Substitutions in a Minibinder for Ribosome-Binding Factor A

The target is ribosome-binding factor A from Candidatus Berkelbacteria.

Target sequence: MTYRIEKINELISQQLSMIFLADFPGEIITINFIHTNPDLSESKIYLSVSSNHKSIYDELSARAGEYRKILAEKLYLRKMPRLQFIRDEMQESVEKIEKILDKNERSP

Starting binder: NSPSSSAGARTRAGRIRRARALRARLRRLLIRMIRYLGKQTGEVSDEELAALPNMSLDELTKFLISKFPELANLVNRIVDFFKRRMAYVLSQ

Backbone model:
């Protein structure tokens, strides 16, 4: 039984969100989108961290192999992609611009 | 943004709806940026401001870059970001 890439992304996102709640209780980690290669070699996970500390992104990257093993045990996929966690910098930039615009528009 | 509609997001209609929402957000962002910068600099006339709602995304992008060429890299990166997310949402 095989899953579409969209379903694989959804399953990965659900499991990682639960793991992050346990592993990073002082952080809100939001997965913005996931790109998984059609051959299932890799999943790129674009995310934002509430504190935005580089150390959190580094820890996620250092533990990517650990998270991959946990997901492989839970998801029963035909092939479990390796994980790459990516700081979603453009999401942050867009949000900053929107905040500037919001402030200006509230204050006529 | 509704968690209860995740099944709808997997359908073709749901994917199109999400992509259209991203396009609408990009369009609003470009218009708002032009209005803000125009007010701060005086480089955008009232006639040009009134025309913005009728411009396409491509026209808005080109207009913003033509008026504020120092922002071309930022604007192009923002547009590319949204276009890639729209493509992601539409792909299976």
């Amino acid at each position: 039984m095989t899953y579409r890439i969209e379903k694989i992304n959804e399953l990965i996102s659900q499991q990682l969100s639960m793991i992050f709640l346990a592993d990073f209780p002082g952080e809100i980690i939001t997965i913005n989108f996931i790109h998984t290669n059609p051959d299932l070699s890799e999943s790129k996970i674009y995310l934002s961290v509430s504190s935005n500390h580089k150390s959190i992104y580094d820890e996620l990257s250092a533990r990517a192999g650990e998270y991959r093993k946990i997901l492989a045990e839970k998801l029963y996929l035909r092939k479990m992609p390796r994980l790459q966690f990516i700081r979603d910098e453009m999401q942050e930039s867009v949000e900053k611009i929107e905040k500037i615009l919001d402030k200006n528009e509230r204050s006529p | 943004n509704s968690p209860s509609s995740s099944a709808g997001a997997r359908t073709r209609a749901g994917r199109i709806r999400r992509a259209r929402a991203l396009r609408a957000r990009l369009r609003r962002l470009l218009i708002r940026m032009i209005r803000y910068l125009g007010k701060q600099t005086g480089e955008v006339s009232d006639e040009e401001l009134a025309a913005l709602p009728n411009m396409s995304l491509d026209e808005l992008t080109k207009f913003l870059i033509s008026k504020f060429p120092e922002l071309a890299n930022l604007v192009n990166r923002i547009v590319d970001f949204f276009k890639r997310r729209m493509a992601y949402v539409l792909s299976q």

Every structure and binding outcome here is a computed prediction, not a measurement.

Round 1 changes the binder's F to W at position 82, in helix 4, where F82 rests on target V94. Can this variant out-bind the parent sequence, meaning the best design so far, in the model?

Prediction: No, it falls far short. No reliable bound arrangement emerges, perhaps because the larger ring cannot fit beside target V94.

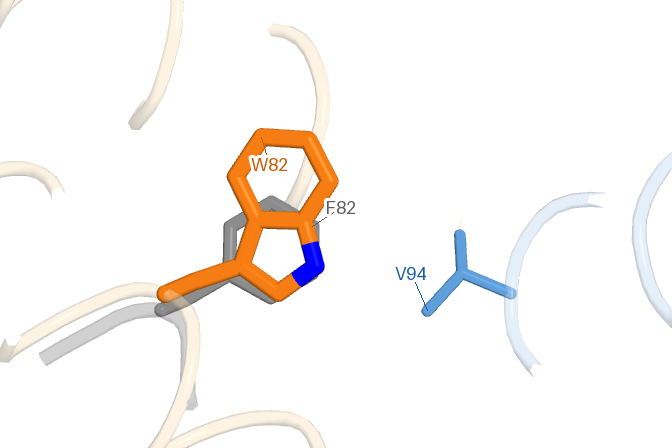
F to W at position 82 near target V94, with the old side chain gray, the new one orange and target residues blue. Only one of the repeated predictions is pictured each time, with dashes for its possible hydrogen bonds; some don't hold up in repeat predictions, and the text doesn't count them.

Round 2 changes L to M at position 29 and R to M at position 84. In helix 1, L29 grazes target V94, I97, E98 and L101; in helix 4, R84 has no lasting contact. Which is predicted to bind more tightly, variant or parent sequence?

Prediction: The variant, so both substitutions carry forward. M29 settles against target V94 and I97, and M84 against target F33, although binder I78 leaves target V94. Flexible, nonpolar methionines plausibly suit these hydrophobic patches, but neither can be credited alone.

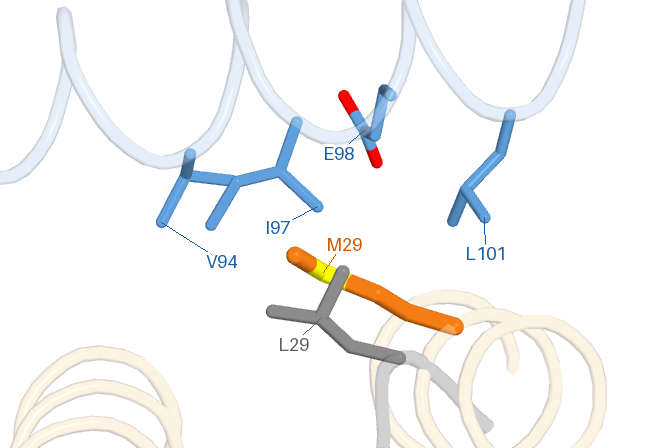
L to M at position 29, beside target V94, I97, E98 and L101.

Round 3 changes Y to S at position 36 and R to E at position 85. Y36, in helix 1, lies against target L101 and N104; R85, in helix 4, touches target N32 and hydrogen-bonds to target Q91. Should we expect a better or a worse binder?

Prediction: A far worse binder. The model finds no convincing complex. Losing aromatic packing, reversing a charge, or both could be responsible.

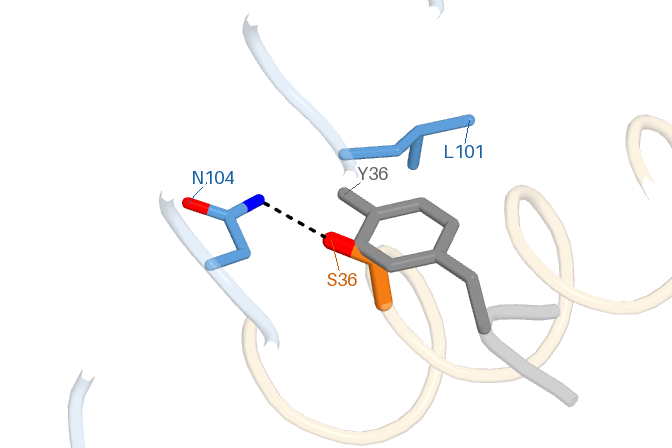
Y to S at position 36, beside target L101 and N104.

Round 4 changes E to L at position 43 and R to M at position 85. E43, in a loop, has no stable target contact, while R85 meets target N32 and Q91. How does the variant's predicted binding stack up against the parent sequence?

Prediction: Far behind it. The binder has no dependable placement. Methionine cannot donate arginine's hydrogen bond, a plausible cause, though the loop substitution may contribute.

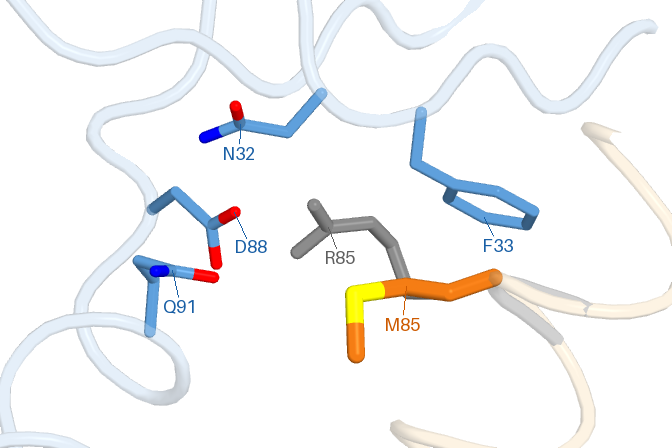
R to M at position 85, overlaid on the earlier pose, near target N32, F33, D88 and Q91.

Round 5 changes F to H at position 81 and Y to K at position 88, both in helix 4. F81 sits against target M90, Q91 and V94, and Y88 against target F33 and I34. Can this variant out-bind the parent sequence in the model?

Prediction: No, it falls short. H81 hydrogen-bonds to target Q91 but loses target V94. K88 touches target F33 and H35 and hydrogen-bonds to target Y46, while binder R85 leaves target N32. The new polar contacts may not repay the lost hydrophobic packing.

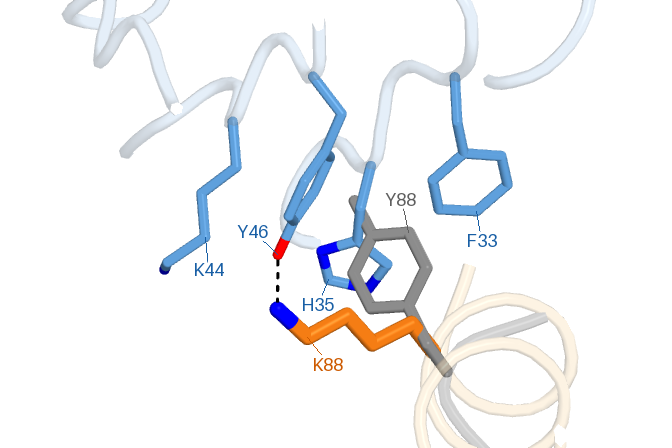
Y to K at position 88, with the old binder overlaid on the new pose, near target F33, H35, K44 and Y46.

Round 6 changes M to W at position 33 and Y to L at position 36, both in helix 1. M33 brushes target L101, and Y36 covers target L101 and N104. Compared with the parent sequence, which is expected to bind more tightly?

Prediction: Neither; they look equivalent, and the parent sequence stays. W33 meets target I97 and L101, and L36 keeps the tyrosine's partners. Binder R32 gains a hydrogen bond to the target L101 backbone and binder I78 regains target V94, but binder R85 loses target N32. Gains and losses may cancel.

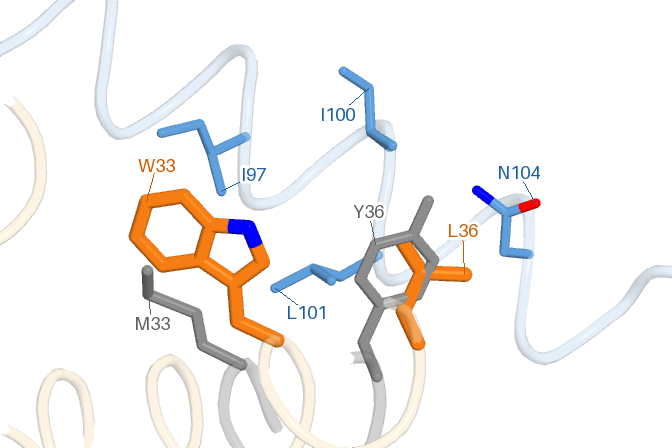
M to W at position 33 and Y to L at position 36, near target I97, I100, L101 and N104.

Round 7 changes R to Q at position 25 and R to Y at position 77. R25, in helix 1, forms a salt bridge with target E98; R77, in helix 4, leans on target M90. Would you predict a better or a worse binder?

Prediction: A far worse binder. No trustworthy complex emerges. Glutamine cannot form the salt bridge and tyrosine may fit poorly, but this round cannot separate their effects.

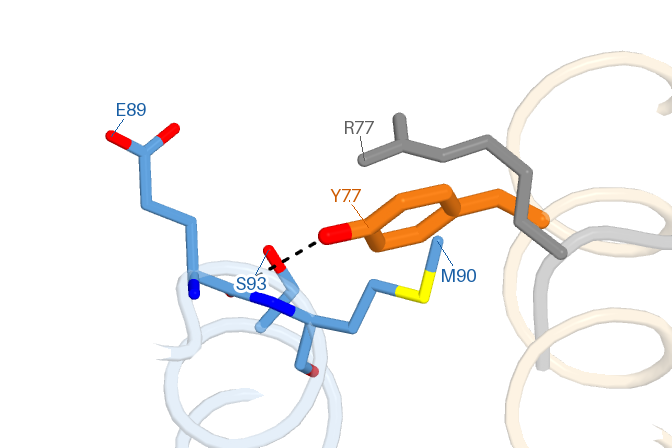
R to Y at position 77, near target E89, M90 and S93.

Round 8 changes R to P at position 32 and S to T at position 91. R32, in helix 1, lies along target L101 and E105 and forms salt bridges with target D102 and E105. S91, in helix 4, touches target E6. Where does predicted binding stand against the parent sequence?

Prediction: Behind it. P32 keeps the packing without the salt bridges, and T91 only skims target E6. Helix 1 gains some contacts, but binder Y36 loses target L101 and binder R85 its hydrogen bond. Lost charge pairing and proline's strain on a helix are plausible causes.

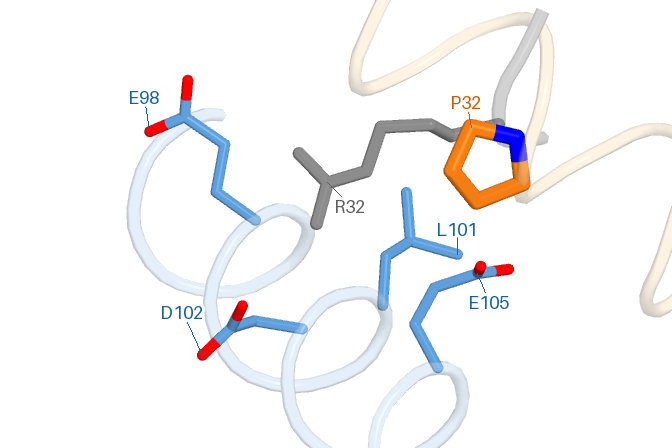
R to P at position 32, beside target E98, L101, D102 and E105.

Round 9 changes Y to F at position 88, which rests on target strand residues F33 and I34. Can this variant out-bind the parent sequence in the model?

Prediction: No, it falls short. F88 keeps both partners and adds target N32, so the contacts do not explain the decline.

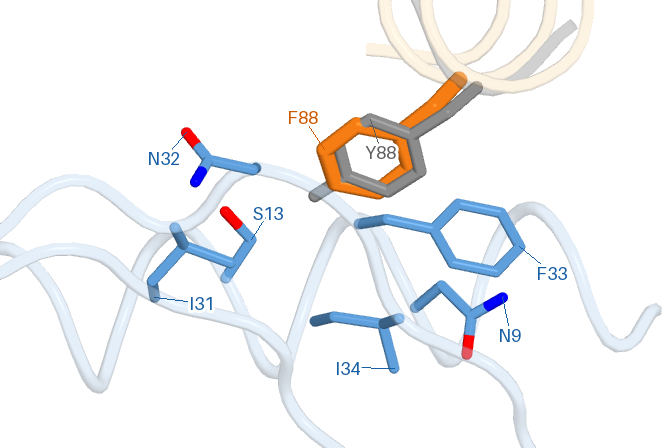
Y to F at position 88, near target N32, F33 and I34.

Round 10 changes R to L at position 25 and Y to F at position 88. R25 pairs with target E98, and Y88 lies on target F33 and I34. Which has the tighter predicted binding, variant or parent sequence?

Prediction: The parent sequence, by a wide margin. The variant cannot be placed reliably. The drop exceeds that in round 9, suggesting a further cost from removing the salt bridge.

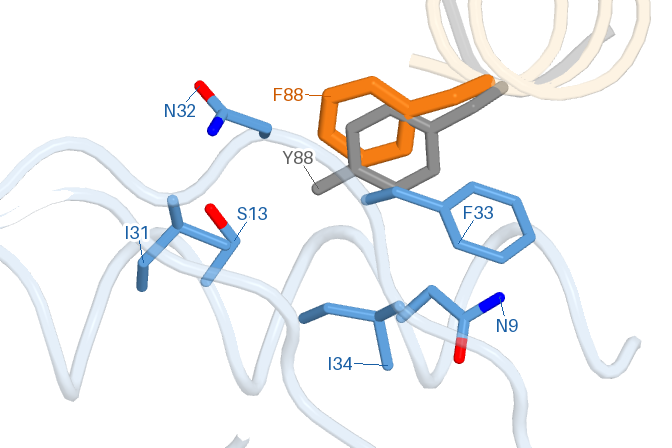
Y to F at position 88, overlaid on the earlier pose, near target I31, N32, F33 and I34.

Round 11 changes R to T at position 25, the salt-bridge partner of target E98. Do you expect a better or a worse binder?

Prediction: A worse binder. T25 hardly reaches target E98, suggesting that this acidic site favors a long, positively charged partner.

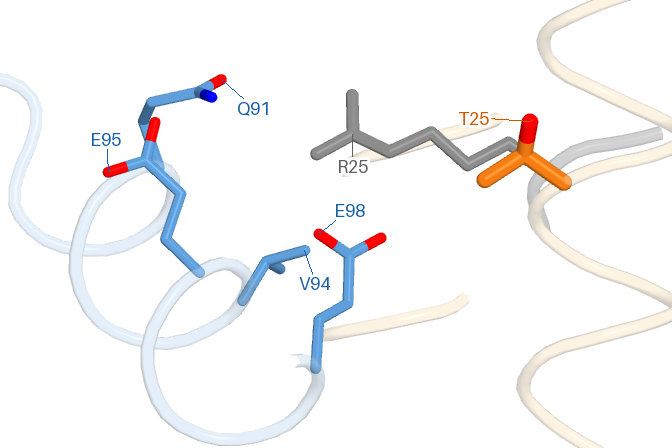
R to T at position 25, near target V94, E95 and E98.

Round 12 changes only R to Y at position 77, where arginine lies against target M90. How does the variant measure up to the parent sequence in predicted binding?

Prediction: Far behind it. No credible complex forms in the model, so this substitution alone could account for round 7. A rigid ring may not fit where flexible arginine does.

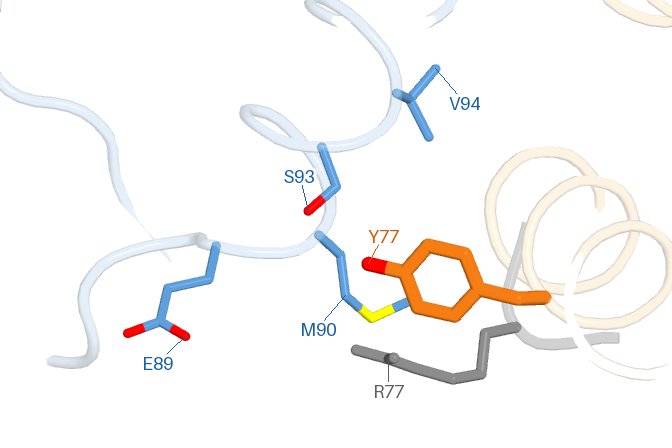
R to Y at position 77, near target E89, M90, S93 and V94.

Round 13 changes F to Y at position 81, whose ring contacts target M90, Q91 and V94. Can this variant out-bind the parent sequence in the model?

Prediction: Yes, it can, and the substitution carries forward. Y81 nestles against target F33, D88, M90 and Q91, hydrogen-bonding to D88 and Q91, although binder R85 loses target N32. The hydroxyl probably adds polar anchoring while the ring still supplies packing.

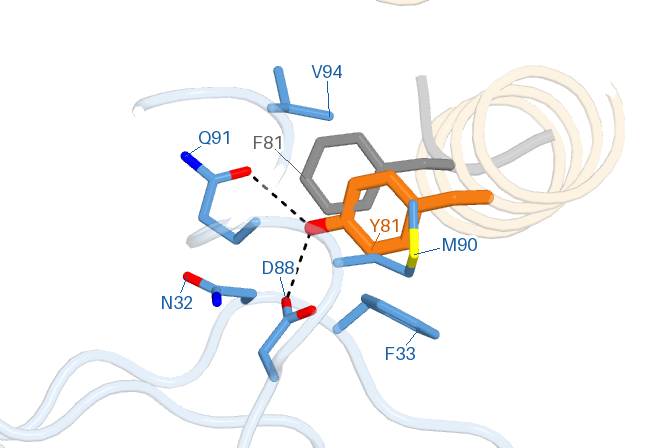
F to Y at position 81, among target F33, D88, M90, Q91 and V94.

Round 14 changes Y to F at position 88, where tyrosine now touches target N9, F33 and I34. Which is predicted to bind more tightly, the variant or the new parent sequence?

Prediction: The variant, which becomes the parent sequence. F88 spreads across target I31, N32, F33 and I34, and binder R85 regains target N32. Only binder Y81 distinguishes this from round 9; it may seat helix 4 so that a nonpolar ring fits the strand better.

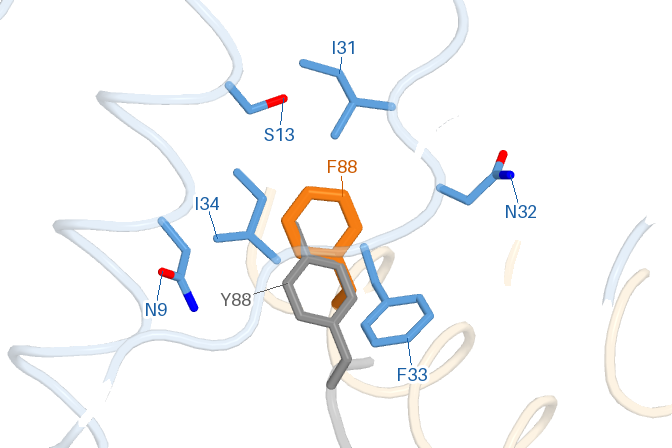
Y to F at position 88, near target N9, I31, N32, F33 and I34.

Round 15 changes L to F at position 74 and R to A at position 85, both in helix 4. L74 grazes target I97; R85 lies on target N32 and F33 and hydrogen-bonds to target Q91. Is the expected result a better or a worse binder?

Prediction: A far worse binder. F74 presses against target I97, but A85 holds no lasting contact and binder F88 loses target I31. Removing arginine is the likelier cause, though it is not isolated.

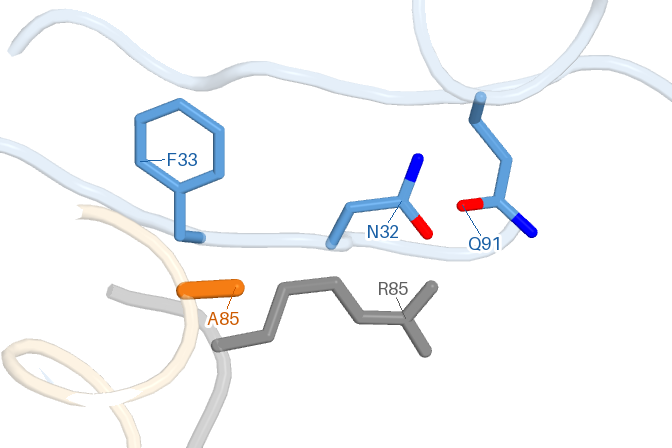
R to A at position 85, near target N32, F33 and Q91.

Round 16 changes R to G at position 77, which rests against target M90. How does predicted binding compare with the parent sequence?

Prediction: It trails. G77 scarcely meets target M90, although binder Y36 adds target I100. Glycine probably sacrifices both packing and helix stability.

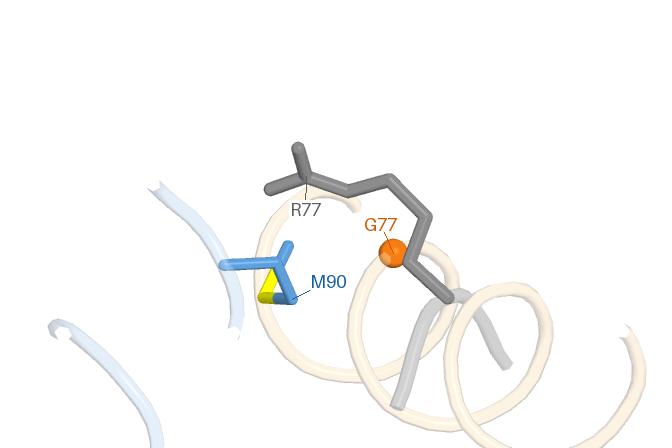
R to G at position 77, beside target M90.

Round 17 changes F to H at position 88, whose ring spans target I31 through I34. Can this variant out-bind the parent sequence in the model?

Prediction: No, it falls far short. H88 touches target F33 and H35, hydrogen-bonding to H35 and the target I34 backbone. Binder Y36 and I78 gain contacts, while binder R85 loses target N32 and binder S91 loses target E6. Polar bonds seem a poor replacement for broad hydrophobic coverage here.

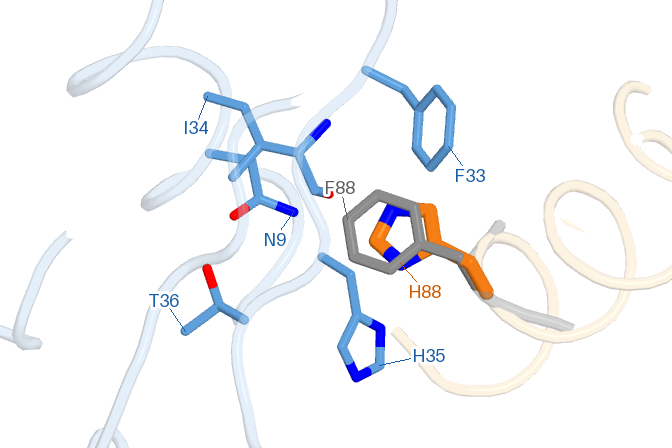
F to H at position 88, with the old binder overlaid on the new pose, near target F33, I34 and H35.

The best design comes from round 14 and carries M29, Y81, M84 and F88. Its interface is modelled with confidence, and its predicted binding is far better than the starting binder's.

Final binder: NSPSSSAGARTRAGRIRRARALRARLRRMLIRMIRYLGKQTGEVSDEELAALPNMSLDELTKFLISKFPELANLVNRIVDYFKMRMAFVLSQ

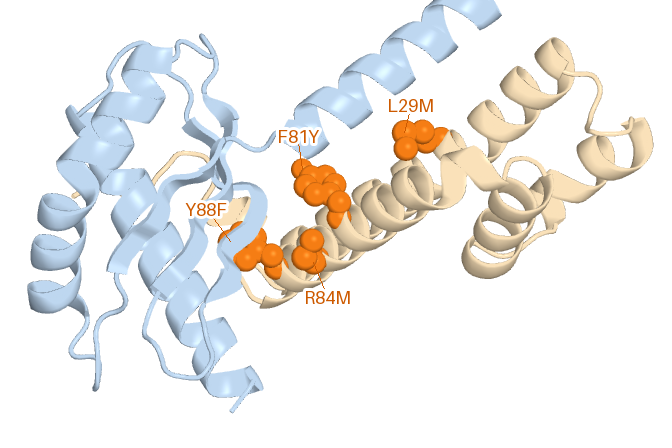
The final complex, with the target pale blue, the binder pale orange and side chains that differ from the start as orange spheres.

The predictions favor an interface carried by two binder helices. On helix 1, they favor arginines at 25 and 32 facing target E98, D102 and E105, with hydrophobic or aromatic side chains at 29, 33 and 36 covering target I97 and L101. On helix 4, they favor R77 on target M90, Y81 hydrogen-bonding to target D88 and Q91, F82 on target V94, and R85 linking the target strand to target Q91. M84, on target F33, is supported only together with M29, and F88 improves on tyrosine only with Y81 present.

The predictions disfavor tryptophan at binder position 82, tyrosine or glycine at 77, histidine at 88, and loss of charge at 25. Proline at 32 and replacement of R85 also look unfavorable, although that evidence comes only from paired substitutions.